Biochemist: What surface does this 93-residue minibinder cover? Its target is a polymerase nucleotidyl transferase domain-containing protein.

Target sequence: MATAAEASLTEDERRVVGRLVELMQERFGGRLRSVWLYGSRARSERPGPESDIDLLTIADPDEGTDDGLTAILLVDQAAQELGVERPLVSIKAYDPGWLESRRQIDSFFIRDVDRDKVVLYGEP

Starting binder: GNYTRDSPDGKKLREEAFKVIVEYLKSKKPSPNYLREVRKDLRVGIRGDKIGIEVEFPKPPDDYFPFYVDPKSVSSTEEIVELFKAEFLEALN

In silico complex, binder last:
Amino acid sequence: MATAAEASLTEDERRVVGRLVELMQERFGGRLRSVWLYGSRARSERPGPESDIDLLTIADPDEGTDDGLTAILLVDQAAQELGVERPLVSIKAYDPGWLESRRQIDSFFIRDVDRDKVVLYGEP
Amino acid sequence: GNYTRDSPDGKKLREEAFKVIVEYLKSKKPSPNYLREVRKDLRVGIRGDKIGIEVEFPKPPDDYFPFYVDPKSVSSTEEIVELFKAEFLEALN
Repeated sequence: MATAAEASLTEDERRVVGRLVELMQERFGGRLRSVWLYGSRARSERPGPESDIDLLTIADPDEGTDDGLTAILLVDQAAQELGVERPLVSIKAYDPGWLESRRQIDSFFIRDVDRDKVVLYGEP
Repeated sequence: GNYTRDSPDGKKLREEAFKVIVEYLKSKKPSPNYLREVRKDLRVGIRGDKIGIEVEFPKPPDDYFPFYVDPKSVSSTEEIVELFKAEFLEALN
């Protein structure tokens, strides 16, 4: 067992999230810096039926792309490929500049993320 | 009171702050999903010796609004909410 946060995902949810990360690597390529699980699932809280799987993606900017929309569509693809019910996933996608800005001011949001996160891919 | 994120006062302040934000957003007819994300990203806590409320708006417009108040200058959650509301509305029109 890797971490308590991994225990908070069901087997189907782990399969979808794992495939999603693979699809993101394929689609974003070298732009993809990090994918982090955060929120209640990362804190090992018992999820309710409406609890999102919260993911924060950091990727180098690429003009004309909507990385958040791209990542959300890849959730659909992952669930479809695996033949499982699509989990409720919330994805934020930002560039390293946004991350630096939030860490510099120590926003409550990024403070919670950095405290709780499970690194699914890339840098912490 | 104690306004840490998970304390009763902190949770109450967060709920009241959210009502202020919803009232502001009402005329913009936000989607239920947008409001859910705003609610998730609304944070209450302590920064140094100040009580803080920080709002992260998702895209669009991808804005950030911080608010802080000295606990010595307020006597109730209601008073904090009124100060937040005043600053929030002035900043965002």

Structural biologist: The binder's second helix lies against target D52, D54, S90 and K92, while its strands cover a stretch from target R102 to D112, including the aromatic F108 and F109. All structures and outcomes here are computed, with no affinity measurements behind them.

Biochemist: Say we put R5M+R47K into the binder. Gain, loss, or no real change?

Structural biologist: A predicted gain, so this variant becomes the incumbent, the design we build on. Loop residue 5 loses its salt bridge to target D112, but also its proximity to target R43 and R115. On the first strand, K47 keeps hydrogen bonds to the target's I105 and D106 backbone, shedding the D106 salt bridge and a close approach to R111. Less repulsion between positive charges may explain the pair's benefit.

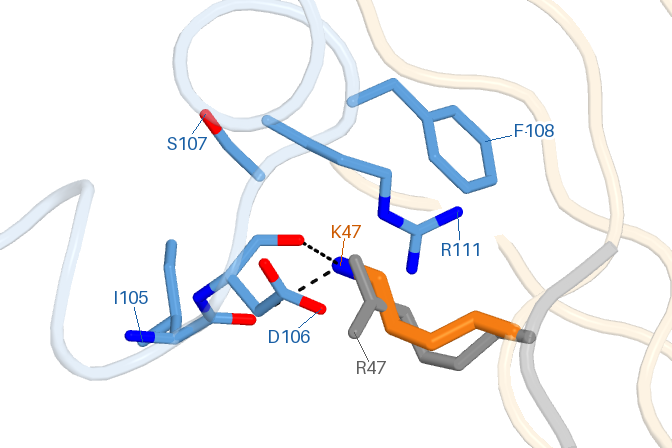
R47K, with the old side chain gray, the new one orange, and target residues including I105, D106 and R111 blue. These views use one predicted model apiece and draw its polar contacts as dashes; only those that persist from model to model count as bonds in the text.

Biochemist: What would K40M+D41Q+E54I+D62V do to target engagement?

Structural biologist: Much weaker engagement is predicted, with no reliable placement. In the second helix, K40 paired with target D52 and D54, and D41 with target K92. Strand residue E54 hydrogen-bonded to the target's F108 backbone, while D62 was peripheral. Removing so much polar chemistry together is probably costly.

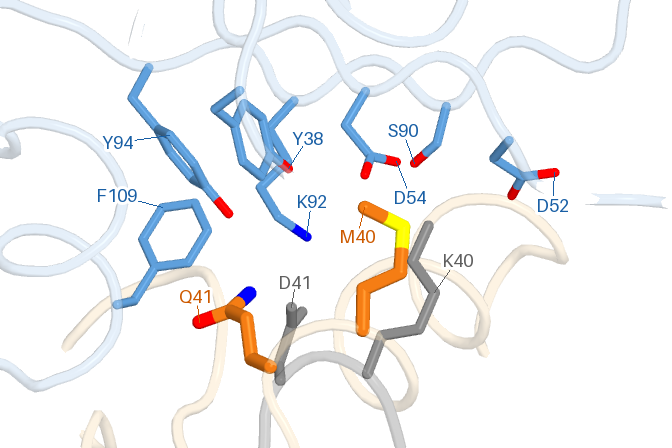
K40M+D41Q beside target D52, D54 and K92.

Biochemist: If E37N+E54Y+K59W were the only difference from the incumbent, would binding remain the same?

Structural biologist: No, it is expected to fall sharply. Helix residue E37 hydrogen-bonded to target S90, E54 lay against target S107 and F108, and loop residue K59 met target A93 and Y94. The bulky aromatics may fit poorly, but the new arrangement is uncertain.

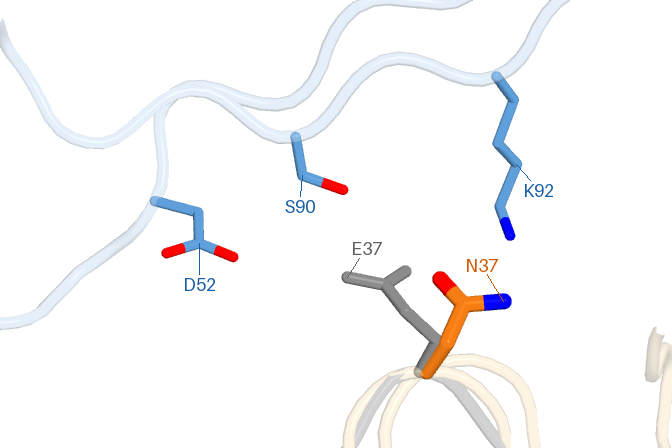
E37N overlaid on the earlier pose, near target D52, S90 and K92.

Biochemist: Should I worry about D9E+V22A+D41T?

Structural biologist: No, predicted binding improves, and all three carry forward. Positions 9 and 22, in the first helix, make no lasting target contact. T41 trades a salt bridge with target K92 for packing against K92 and F109, which its methyl group may suit. Binder E37 gains a backbone hydrogen bond with K92, while binder I46 and K59 lose contacts. No single substitution can take the credit.

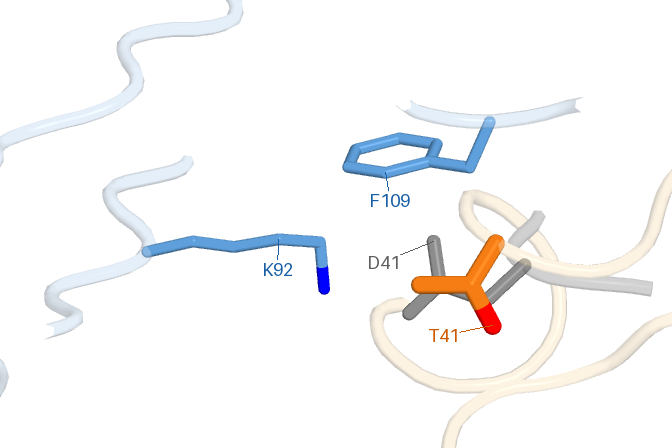
D41T beside target K92 and F109.

Biochemist: Tighter or looser after E37N+R43V?

Structural biologist: Far looser, by prediction, and without a dependable pose. E37 engaged target S90 and K92. First-strand R43 rested on target F108 and F109 while pairing with D112, and a short, uncharged valine probably cannot do both jobs.

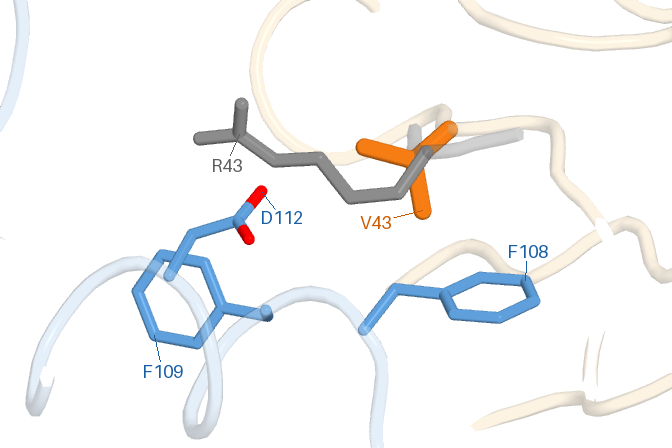
R43V beside target F108, F109 and D112.

Biochemist: Suppose we introduce R36K+K47F+D62Q. Gain, loss, or neither?

Structural biologist: A large computed loss, leaving the complex ill-defined. Helix residue R36 paired with target D52, and D62 only grazed target Y94. Lysine preserves the charge at 36, but a phenylalanine side chain at 47 cannot donate hydrogen bonds to the target backbone, which may contribute.

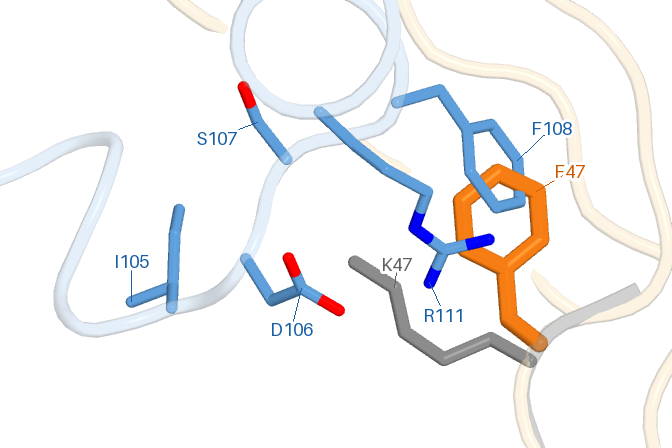
K47F superimposed on the earlier pose, near target I105, D106 and F108.

Biochemist: Predict the consequence of E37L+R43V+K47Y+E54Q.

Structural biologist: Engagement is expected to be far weaker, and no convincing fit emerges. E37's salt bridge to target K92 and R43's to target D112 become impossible, and K47's contact with the target's I105 and D106 is at risk. Their shares cannot be separated.

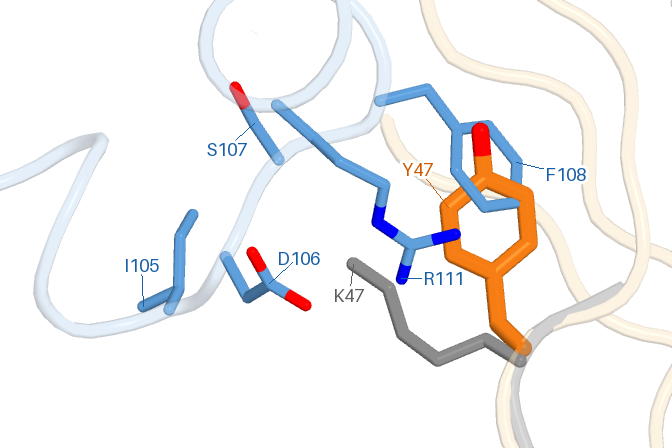
K47Y laid over the earlier pose, near target I105, D106 and F108.

Biochemist: Would binding stay the same with M5Y+R36V+R43H?

Structural biologist: No, modelled binding drops steeply, and the placement becomes unclear. M5 merely brushed target D112, but the arginines formed salt bridges with target D52 and D112. Valine and a shorter, mostly neutral histidine probably suit those acids less well.

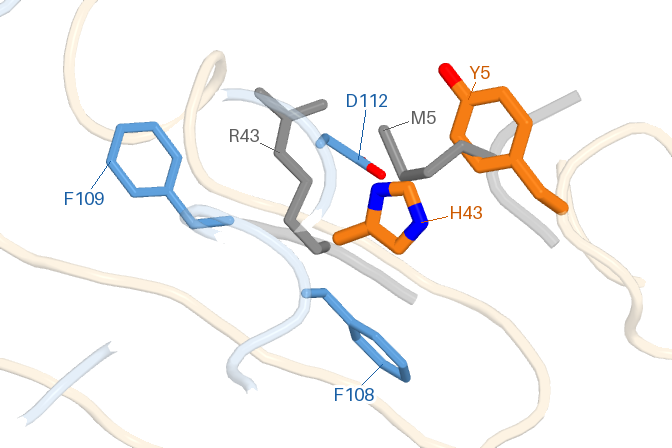
R43H+M5Y beside target F108, F109 and D112.

Biochemist: Should I worry about R43Y+V44M+G45E?

Structural biologist: Yes, binding is predicted to worsen greatly, with no trustworthy pose. V44 and G45 only skimmed target F108. Losing R43's salt bridge while adding bulk and negative charge to this strand may disfavor its approach to target F108 and D112.

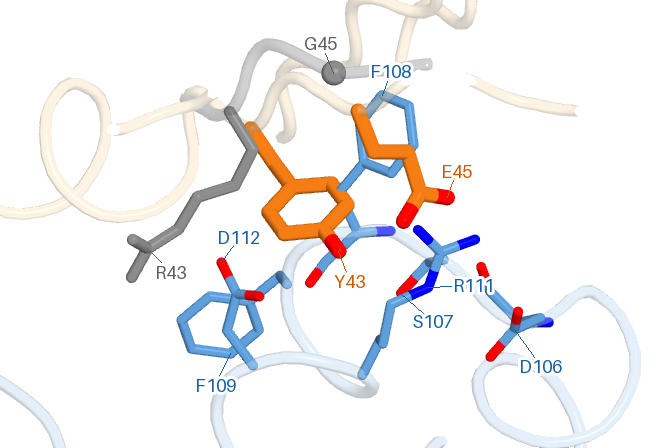
R43Y+G45E overlaid on the earlier pose, near target F108, F109 and D112.

Biochemist: Tighter or looser with R36K+K47S+E54K?

Structural biologist: Much looser in the prediction, and the new contacts are unresolved. Serine may be too short to reach the target's I105 and D106 backbone. The variant also reverses a charge beside target F108 and alters the partner of target D52.

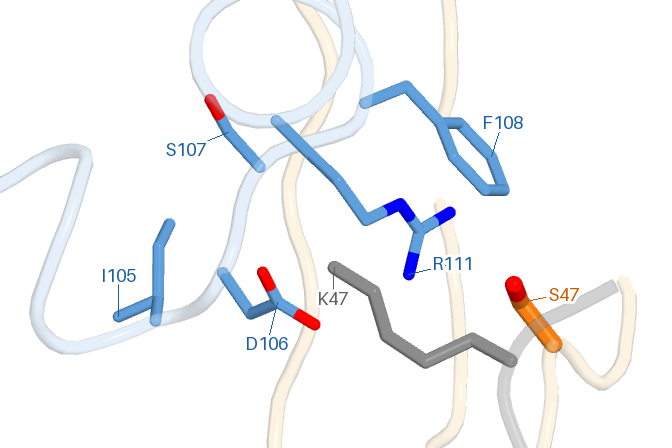
K47S beside target I105, D106 and F108.

Biochemist: Say we engineer in K40R+V44A+E56R+Y64W. Gain, loss, or no change?

Structural biologist: A large predicted loss, with no settled fit. Second-strand E56 paired with target R102, so arginine there plausibly brings repulsion. But K40's contacts with target D52, D54 and S90, and Y64's packing against target R102, I105 and S107, could also suffer from larger side chains.

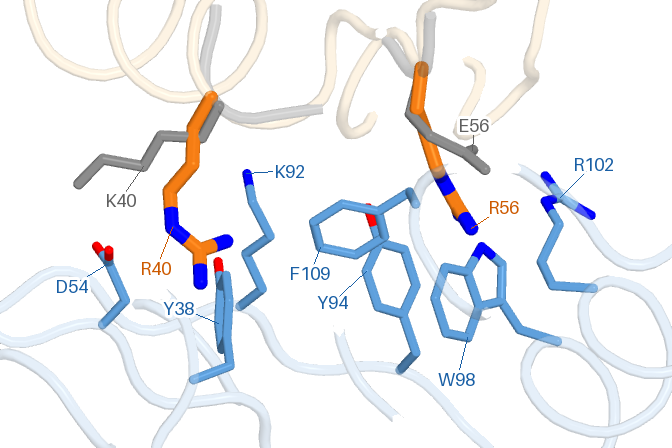
K40R+E56R superimposed on the earlier pose, near target D54, W98 and R102.

Biochemist: What do you expect from G1Q+E54Q?

Structural biologist: About the same predicted engagement, so the incumbent stays. Position 1 makes no stable target contact, and Q54 retains the packing against target S107 and F108 and the hydrogen bond to F108's backbone. Negative charge at 54 therefore seems dispensable, although binder K47 loses its bond to target D106.

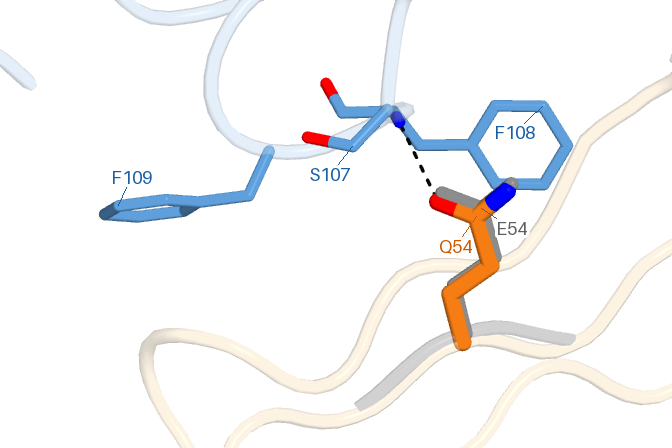
E54Q beside target S107, F108 and F109.

Biochemist: With I46P+K47R+L89E as the only difference, would binding hold steady?

Structural biologist: No, computed binding decreases. R47 restores the salt bridge to target D106, but sits near target R111 and loses the backbone bond to I105. P46 remains marginal at the interface, though proline can distort a strand, and E89, without target contacts, might unsettle the third helix. Any of these could contribute.

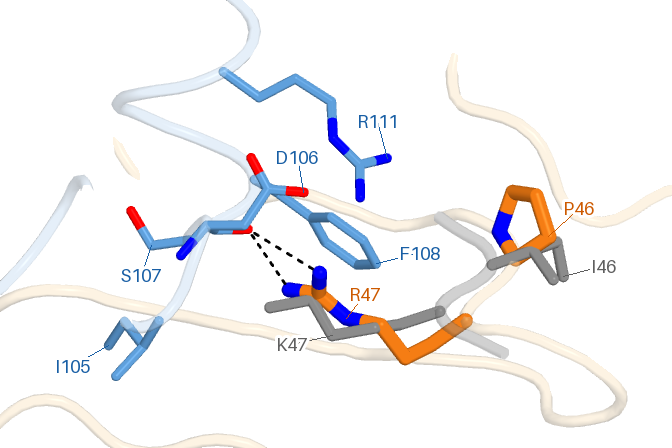
K47R+I46P beside target I105, D106 and R111.

Biochemist: Should I worry about M5P+Y24F+P61F+D63V?

Structural biologist: No, it is predicted to enhance binding, and becomes the incumbent. None of the new residues, spread over loops, the first helix and the third strand, touches the target consistently, and binder T41 loses its packing against target F109. The contacts don't explain this gain.

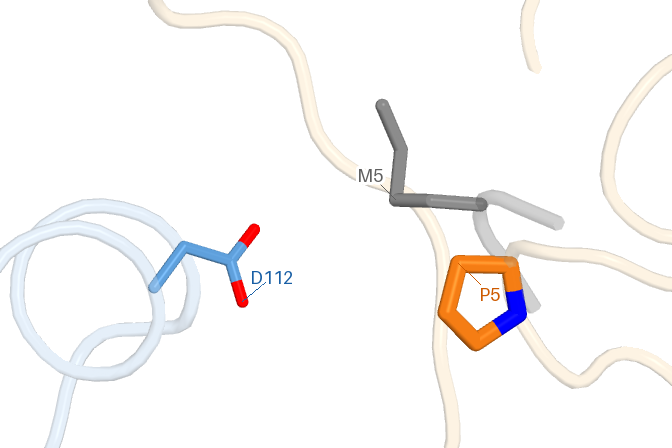
M5P with target D112.

Biochemist: Tighter or looser after E37D+K40E+R43F+E54Y?

Structural biologist: Far looser is the prediction, with no credible pose. K40E puts an acid where lysine paired with target D52 and D54, and R43F removes the charge facing target D112. Charge mismatch is a likely factor, though the hydrogen bonds from binder positions 37 and 54 may suffer too.

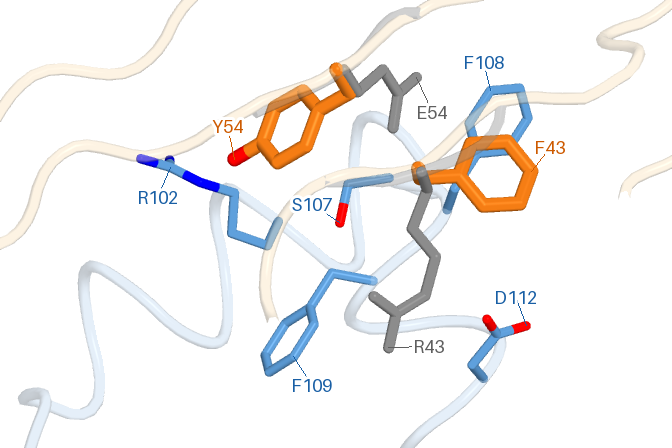
E54Y+R43F laid over the earlier pose, near target S107, F108 and D112.

Biochemist: And E37H+K40H+T41I: gain, loss, or no real change?

Structural biologist: No real predicted change, so the incumbent stays. H37 hydrogen-bonds to target Y94, H40 to target D54 and K92, and I41 nestles against target K92, Y94 and F109. These contacts appear to offset the salt bridges lost from binder positions 36, 37 and 40.

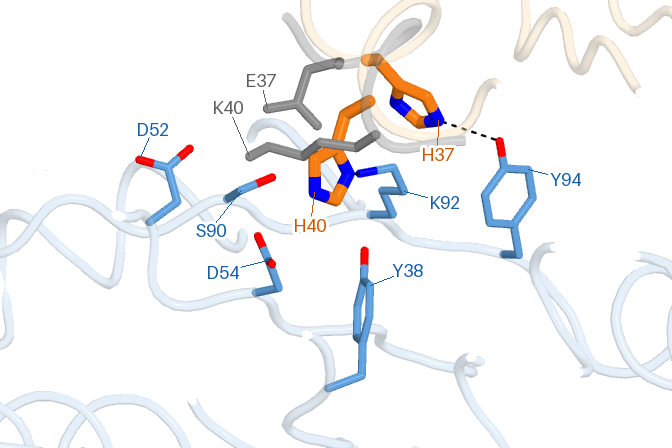
K40H+E37H beside target Y38, D54, K92 and Y94.

Biochemist: Which design comes out best, and what does this target want?

Structural biologist: The best carries R5P+D9E+V22A+Y24F+D41T+R47K+P61F+D63V. It is predicted to bind far better than the start, with a confidently modelled interface.

Final sequence: GNYTPDSPEGKKLREEAFKVIAEFLKSKKPSPNYLREVRKTLRVGIKGDKIGIEVEFPKPFDVYFPFYVDPKSVSSTEEIVELFKAEFLEALN

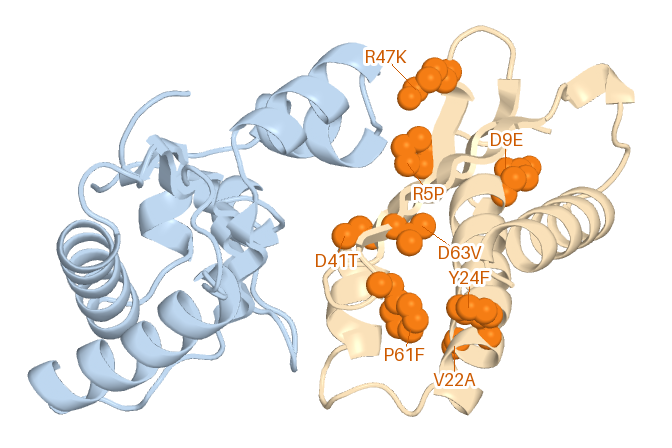
The final complex, with the target pale blue, the binder pale orange, and side chains that differ from the start as orange spheres.

Structural biologist: The predictions favor a second helix that complements the target's charges: R36 and K40 facing the target's D52 and D54 patch, with E37 and T41 against target K92. An alternative using histidines and isoleucine does about as well.

On the strands, they favor arginine at 43 spanning target F108, F109 and D112, and lysine at 47 reaching the target's I105 and D106 backbone. Position 54 accepts glutamate or glutamine, while acidic E56 and aromatic Y64 meet target R102.

They disfavor replacing R43, putting aromatics or serine at 47, and reversing charges at 40, 54 or 56. Those substitutions always come with others, so each warning is an inference.